Q: What surface does this antibody Fv cover on its target, an FtsK gamma domain-containing protein from the Bacillus cereus group?

Target: MGDEFNDVRKINEDMNRLYKFAKQEVIEQQVASVSFLQRKFWIGYIMAYEMMGKIKRTIEETLSEMVQ

Starting design: VH: QVQLQQSGAELVKPGASVKISCKASGYTFTDYDMNWVKQRPGKGLEWIGQIHPKDGETNYNGKFKGKATLTADKSSSTAYMQFSSLTSEDSAVYFCARQSHYGFSPFAYWGQGTTLTVSS VL: DIQMTQTTSSLSASLGDRVSISCRASQDILSKLNWYQQKPDGTVKLLIHYTYILQSGVPSRFSGSGFGTDYSLTITNLEQEDIATYFCQQMLFTQLTFGAGTKLEIK

Modelled complex:
Amino acid sequence: MGDEFNDVRKINEDMNRLYKFAKQEVIEQQVASVSFLQRKFWIGYIMAYEMMGKIKRTIEETLSEMVQ
Amino acid sequence: QVQLQQSGAELVKPGASVKISCKASGYTFTDYDMNWVKQRPGKGLEWIGQIHPKDGETNYNGKFKGKATLTADKSSSTAYMQFSSLTSEDSAVYFCARQSHYGFSPFAYWGQGTTLTVSS
Amino acid sequence: DIQMTQTTSSLSASLGDRVSISCRASQDILSKLNWYQQKPDGTVKLLIHYTYILQSGVPSRFSGSGFGTDYSLTITNLEQEDIATYFCQQMLFTQLTFGAGTKLEIK
């Protein structure tokens, strides 16, 4: 049976897609608040804090590359 | 142990206001968001809104904006929901429910429910 | 708003049976799906969150499965105490919604 294996893959895929939605919302709403993510996506503080950190680093890297 | 104790049943007339309480115990009240849910027979469950007790910040289901007002009293560890301009459509059982602080934030603990009857 | 559909409103089964309760979302909800049990006396408790994760204190005969738009709650070795109405709930975005419920009865 691959049920546990499939569950881990599904969870990882879902979390990656949630991150993409969260990044889009942060960019569109121009909000860099952990509480915004918590309320928009119904997630706990630690998860929202880590997600916001990743979003900020990705945005900073993208802007840095565009400046050339 | 986490407990949410709601105020008793209410029988009110159309046009009145009512305030339902939810007293929390067994955890740090200001660390967790509180939600309110409406249940009518045959209509299922509807989310009304949430309040963050630490700073009083609220978020409402658009259907209930202007109908429901959520507040919290940190000193008594009690959340409140007030309705105004009651109609028969507001007759329902109302629950308070606490979110989990970590992970995916489900409604982990529920009050016993408060029955509201709006009758002419 | 995301609509949650529980097409079976009432389900009858025998003690010891295996039953599954279905819940369908009108769009992909990224497995952000919870199951709640409401006993006949009106009390509500969380059974499962994030589709798969069993809440502490819930018997292991309860399990959840699904992804995308299609989800289910499975109860094995059905017991008398499992007489209840079961609601699914999506929590993808701010406007969370519930299914209409599936009432489980024992023959």
């Amino acid at each position: 049976m691959g049920d546990e294996f499939n569950d881990v893959r599904k969870i990882n895929e879902d979390m990656n897609r949630l991150y993409k939605f969260a990044k889009q919302e942060v960019i569109e709403q121009q909000v860099a608040s952990v509480s915004f993510l918590q309320r928009k996506f119904w997630i706990g503080y630690i998860m929202a804090y880590e997600m916001m950190g990743k979003i900020k680093r990705t945005i900073e890297e993208t802007l840095s590359e565009m400046v050339q | 142990q986490v407990q949410l104790q709601q105020s008793g049943a209410e029988l009110v007339k159309p046009g009145a206001s009512v305030k339902i309480s939810c007293k929390a115990s067994g955890y740090t009240f200001t660390d967790y968001d509180m939600n309110w849910v409406k249940q009518r027979p045959g209509k299922g469950l509807e989310w009304i809104g949430q309040i963050h007790p630490k700073d009083g910040e609220t978020n409402y289901n658009g259907k209930f904006k202007g109908k429901a007002t959520l507040t919290a009293d940190k000193s008594s560890s009690t959340a409140y929901m007030q309705f105004s301009s009651l109609t028969s459509e507001d007759s329902a059982v109302y629950f308070c429910a606490r979110q989990s602080h970590y992970g995916f934030s489900p409604f982990a603990y529920w009050g016993q429910g408060t029955t509201l009857t709006v009758s002419s | 708003d995301i609509q949650m559909t529980q097409t079976t409103s009432s389900l009858s089964a025998s003690l010891g049976d295996r039953v599954s309760i279905s819940c369908r979302a009108s769009q992909d909800i990224l497995s952000k799906l919870n199951w709640y049990q409401q006993k006949p006396d009106g009390t509500v408790k969380l059974l499962i969150h994030y589709t798969y994760i069993l809440q502490s204190g819930v018997p292991s005969r309860f399990s959840g499965s699904g992804f995308g738009t299609d989800y289910s709650l499975t109860i094995t070795n059905l017991e008398q105490e499992d007489i209840a109405t079961y609601f699914c709930q999506q929590m993808l975005f701010t406007q969370l919604t519930f299914g209409a419920g599936t009432k489980l009865e024992i023959k």

A: Helical faces and a loop bearing W42, which both antibody chains surround. Heavy-chain acids pair with R39, while the light chain follows the helix from D7 to F21. H: and L: mark the binder's chains, numbered sequentially; unprefixed residues are the target's. All structures and binding outcomes here are computed, not measured.

Q: True or false: L:K32R with L:Y52Q weakens predicted binding.

A: False, it strengthens it. In CDR-L1, arginine gives up lysine's L18 contact but hydrogen-bonds to the backbone of W42 as well as F41, plausibly through its broader guanidinium group. Glutamine only grazes D7 and I11, where tyrosine rested. Both edits enter the template, the design that later edits build on.

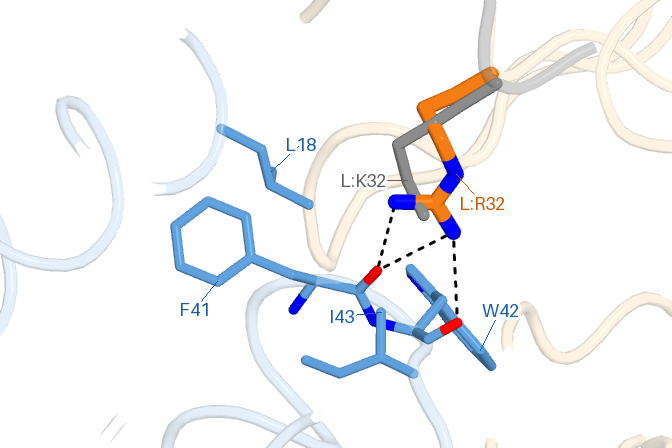
L:K32R near L18, F41, W42 and I43, with the old side chain gray, the new orange and target residues blue. Dashes in these pictures mark polar contacts in a single prediction; a bond that most other predictions lack is treated as absent in the text.

Q: Does H:D33E with L:L30F hurt or help?

A: It hurts predicted binding badly, leaving no reliable pose. H:D33 only skims R39 in the template, while L:L30 nestles among D14, R17, L18 and F21. Either larger replacement could be responsible.

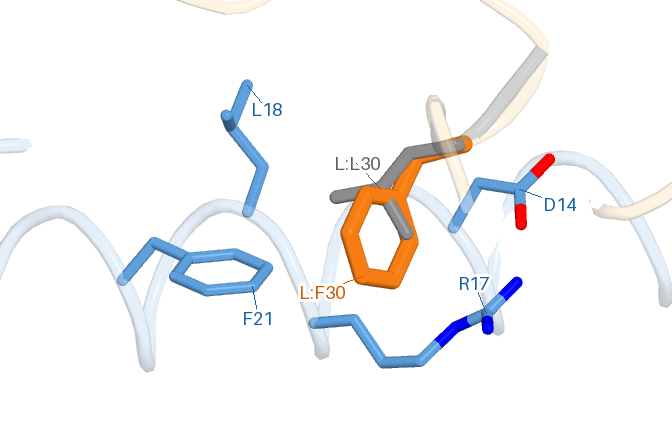
L:L30F overlaid on the template's pose, beside D14, R17, L18 and F21.

Q: Is L:R32S with L:L96I enhancing, neutral or detrimental?

A: Neutral, as modelled, so the template stays. Serine loses arginine's backbone bonds, and isoleucine still touches W42. A new salt bridge between H:D55 and R39 may help compensate.

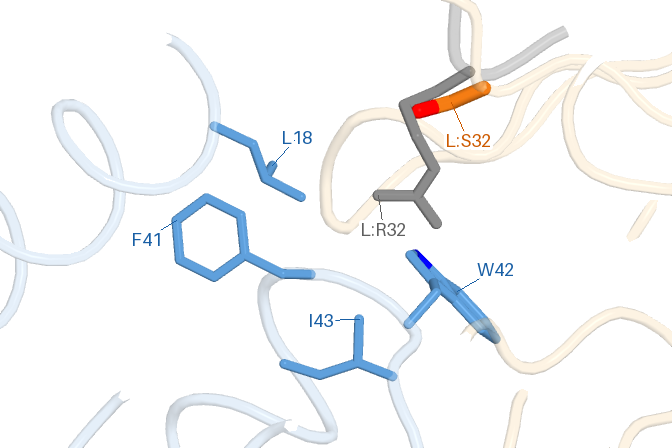
L:R32S near L18, F41, W42 and I43.

Q: How do L:L30P and L:L96P change binding?

A: They sharply erode predicted binding, and no dependable placement emerges. The leucines meet the helix and W42 respectively; prolines may distort their loops.

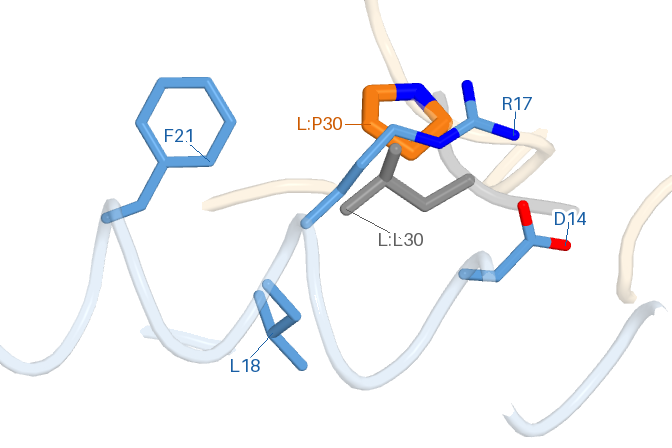
L:L30P beside D14, R17, L18 and F21.

Q: Should I prioritize H:S105I with H:F107I?

A: No, predicted binding falls. In CDR-H3, H:I105 keeps its backbone bond to W42 and adds contact along W42 to G44, but H:I107 loses phenylalanine's hold on W42. That loss may outweigh the gain.

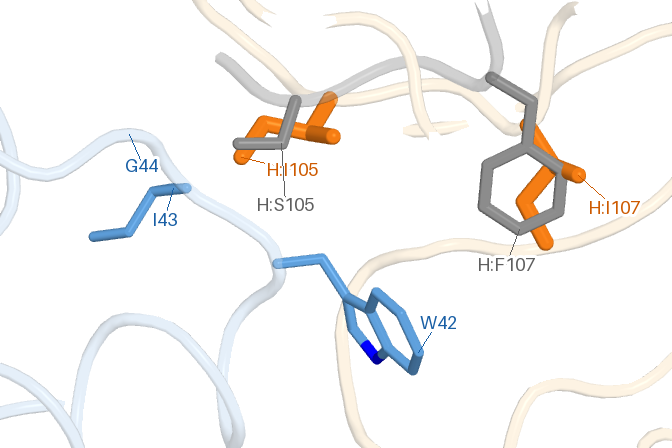
H:S105I and H:F107I near W42, I43 and G44.

Q: True or false: H:Q99F, H:S105G and H:F107D together weaken predicted binding.

A: True. H:F99 still meets W42, but the glycine and aspartate both lose touch with it. The binder shifts, breaking the backbone bond between H:G103 and G44.

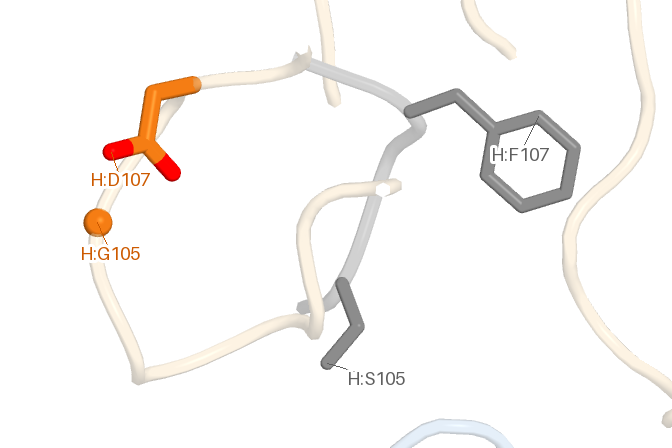
H:S105G and H:F107D, with the old binder overlaid on the new pose and no target residue close enough to draw.

Q: Do L:L30H, L:S31H and L:T94V hurt or help?

A: Neither, by prediction; the template stands. L:H30 trades D14 and L18 contacts for a hydrogen bond to R17. L:H31 bonds to D14 as serine does, and also reaches K10. Valine loses threonine's bond to R39 but retains the backbone bonds to K40 and W42.

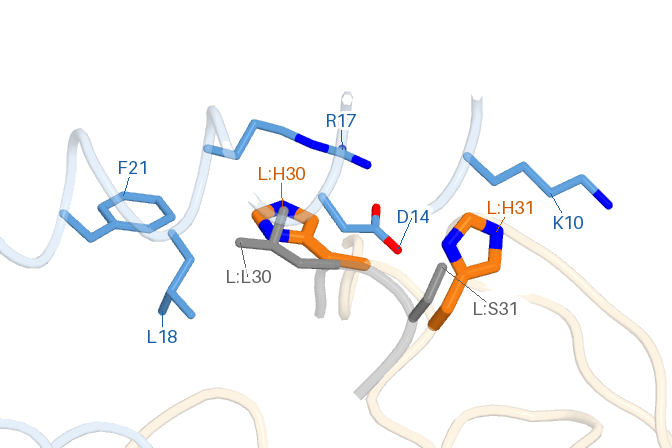
L:L30H and L:S31H near K10, D14, R17, L18 and F21.

Q: How would you classify H:N35R, H:G103L and L:L92I together?

A: Strongly detrimental in the prediction, with no credible pose. H:N35 borders W42, H:G103 bonds to G44, and L:L92 brushes L18, K40 and F41. Arginine or leucine may crowd the target's loop.

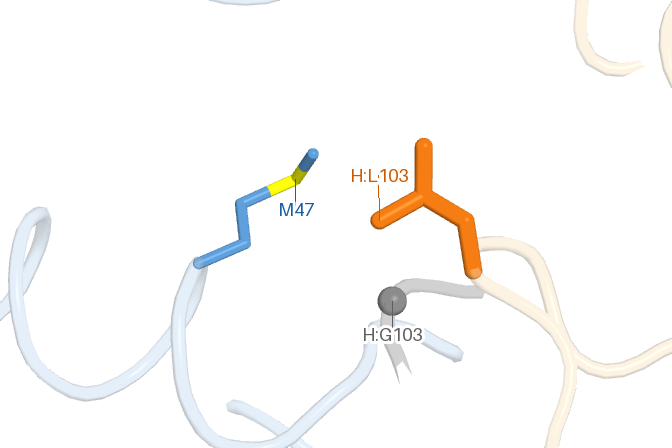
H:G103L near M47.

Q: What do H:F107T, L:L30I and L:F93L do to binding?

A: They greatly reduce predicted binding, and the placement becomes uncertain. Besides reshaping L:L30, they remove the aromatic rings that meet W42 (H:F107) and F21 and F41 (L:F93), possibly leaving gaps.

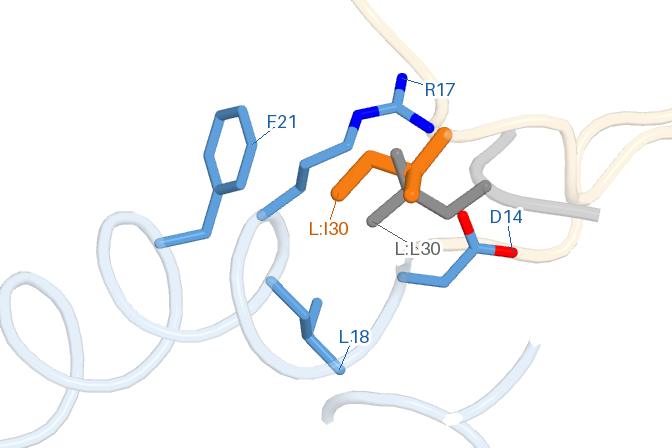
L:L30I beside D14, R17, L18 and F21.

Q: Is H:F107Y with L:L30E worth prioritizing?

A: No, expected binding drops steeply, without a trustworthy pose. Glutamate could pair with R17, but would also face acidic D14 and nonpolar L18 and F21. Tyrosine adds a hydroxyl near W42. Their effects cannot be separated.

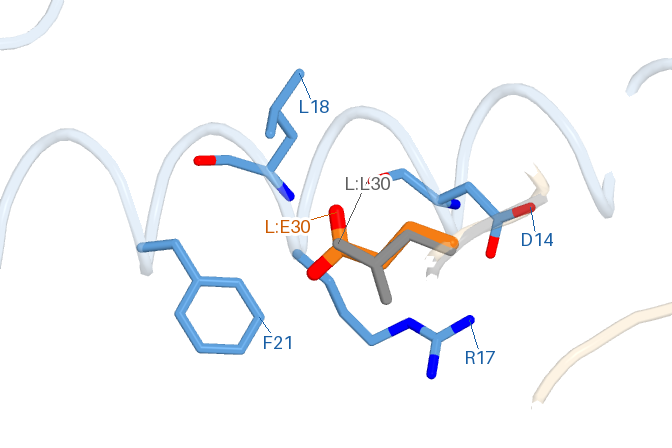
L:L30E overlaid on the template's pose, beside D14, R17, L18 and F21.

Q: True or false: L:S31D with L:F93L weakens predicted binding.

A: True. Aspartate exchanges serine's D14 bond for a salt bridge to R17, and leucine keeps F41 but loses F21. The binder moves, bringing L:R32 to D14 but also near the like-charged R17, while CDR-H3 loses contact with I43, G44 and M47.

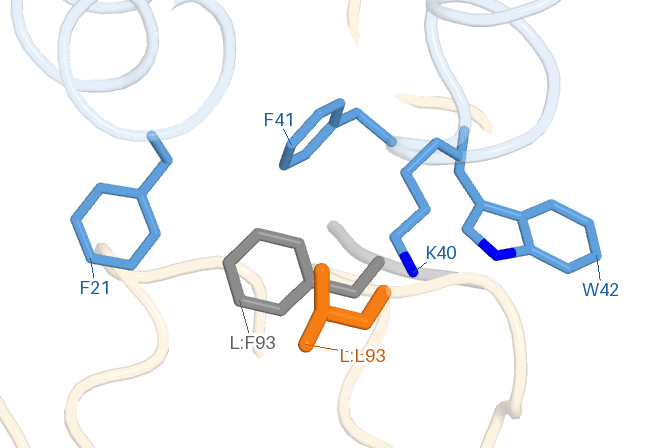
L:F93L near F21, K40, F41 and W42.

Q: Do L:S31R, L:Q52F and L:L96V hurt or help?

A: They help predicted binding. Arginine turns the hydrogen bond with D14 into a salt bridge and lies along K10. In CDR-L2, phenylalanine settles against D7, K10 and I11, where glutamine makes little contact, and L:Y50 gains a bond to D14. Valine preserves the W42 contact. Better charge pairing and helix coverage probably both contribute. All three edits join the template.

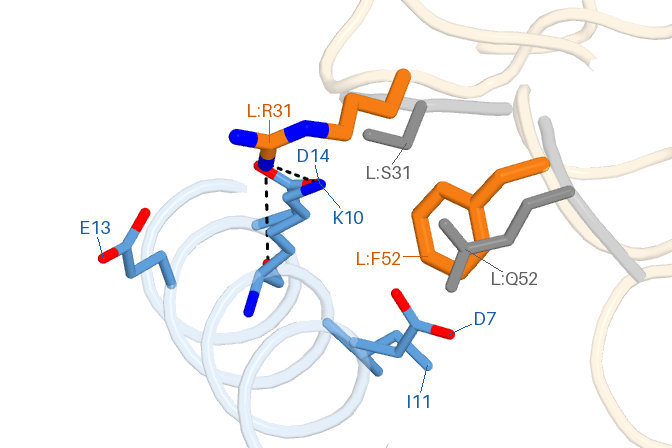
L:S31R and L:Q52F near D7, K10, I11, E13 and D14.

Q: Is H:Q99M with L:R32I enhancing, neutral or detrimental?

A: Detrimental, as computed. Methionine maintains contact with W42, while isoleucine cannot replace arginine's backbone bonds and merely brushes L18. Serine loses those bonds too in a neutral design, so they may not be the whole explanation.

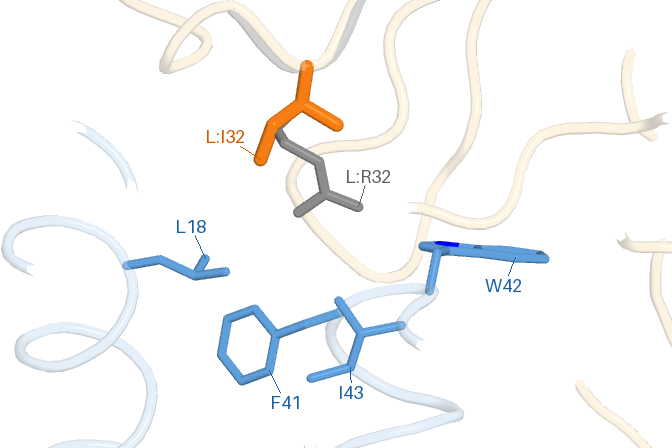
L:R32I near L18, F41, W42 and I43.

Q: How do L:R32Y and L:T94W affect binding?

A: Predicted binding plunges, and no convincing pose remains. Both original residues bond to the backbone between K40 and W42, where bulky rings may not fit.

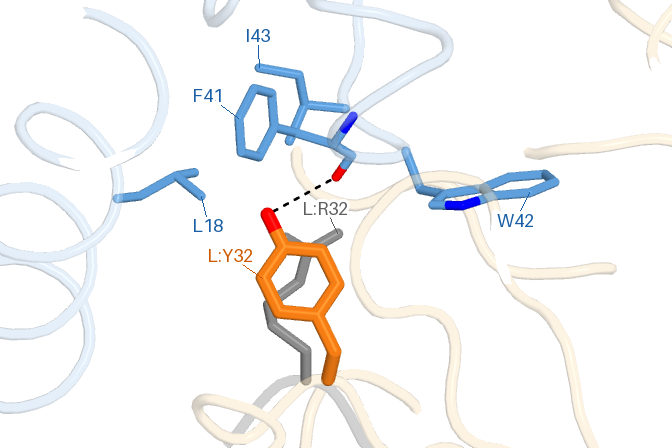
L:R32Y near L18, F41, W42 and I43.

Q: Should I prioritize L:D28N, L:L30W and L:R31Y together?

A: No, modelled binding declines. Asparagine forfeits the salt bridge to R17, and tyrosine the one to D14, though it rests against K10, I11 and D14. Tryptophan misses L18 and F21. The added ring surface apparently cannot make up for these losses.

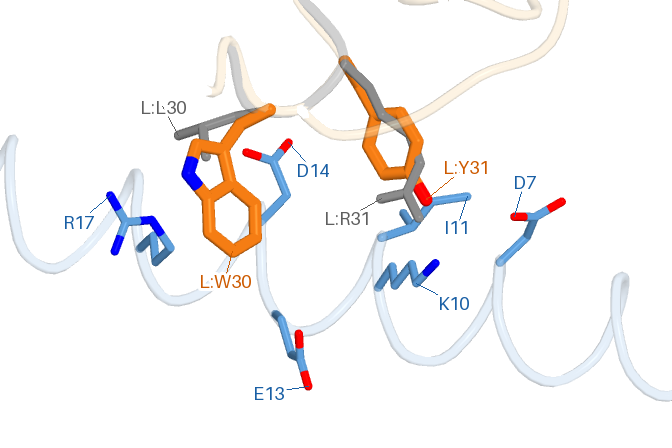
L:R31Y and L:L30W near D7, K10, I11, E13, D14 and R17, with the old binder overlaid on the new pose.

Q: True or false: H:E57V, L:R31A and L:R32K together weaken predicted binding.

A: True, and by a lot. Valine still touches R39 but cannot form glutamate's salt bridge, and alanine loses the bridge to D14. Lysine bonds to F41 but not W42, and L:Y50 lets go of D14. These polar losses probably add up.

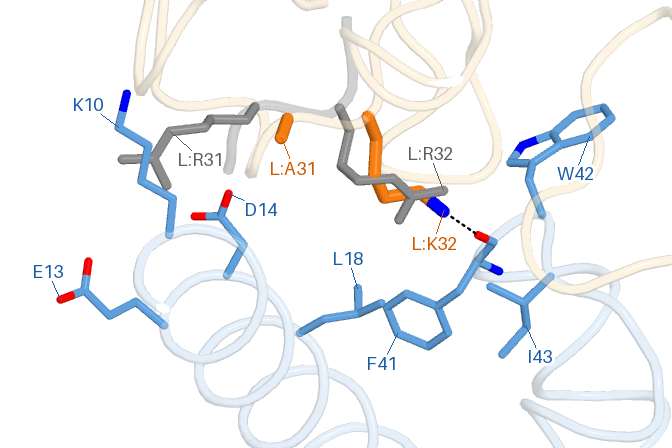
L:R32K and L:R31A near K10, E13, D14, L18, F41, W42 and I43.

Q: Which design comes out best overall?

A: The one carrying L:S31R, L:K32R, L:Y52F and L:L96V. Its predicted binding is far better than the starting design's, with moderate confidence in the interface.

Final design: VH: QVQLQQSGAELVKPGASVKISCKASGYTFTDYDMNWVKQRPGKGLEWIGQIHPKDGETNYNGKFKGKATLTADKSSSTAYMQFSSLTSEDSAVYFCARQSHYGFSPFAYWGQGTTLTVSS VL: DIQMTQTTSSLSASLGDRVSISCRASQDILRRLNWYQQKPDGTVKLLIHYTFILQSGVPSRFSGSGFGTDYSLTITNLEQEDIATYFCQQMLFTQVTFGAGTKLEIK

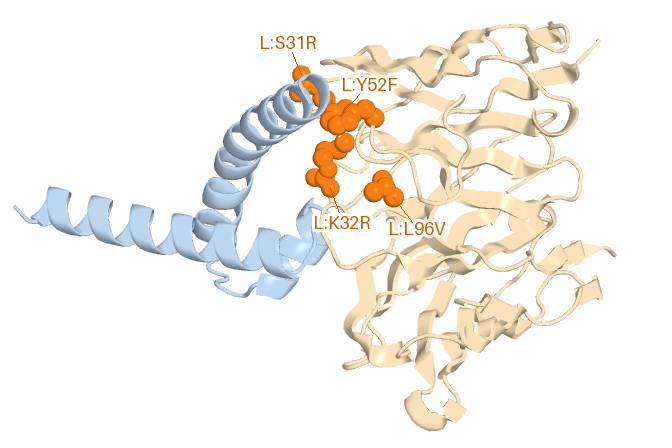
The final complex, with the target pale blue, the binder pale orange and side chains changed from the start as orange spheres.

Q: What does this target want from a binder?

A: The predictions favor enclosing W42 with aromatic H:W47 and H:F107, backed by aliphatic side chains at L:91 and L:96, where leucine, isoleucine and valine all fit. They also favor backbone bonds to K40, W42 and G44 from L:F93, L:T94, H:S105 and H:G103. Arginine suits L:32, although serine is tolerated in one combination.

Along the helix, they favor arginine at L:31 facing D14, a ring at L:52 over I11, phenylalanine at L:93 against F21, and leucine at L:30, with histidine a possible alternative. Acids at L:28 and H:57 complement R17 and R39.

The predictions disfavor designs that strip those salt bridges, replace H:F107 or L:F93, introduce prolines at L:30 and L:96, or add large side chains at L:30, L:94 or H:103. Because every edit comes in combination, each single-position preference remains an inference.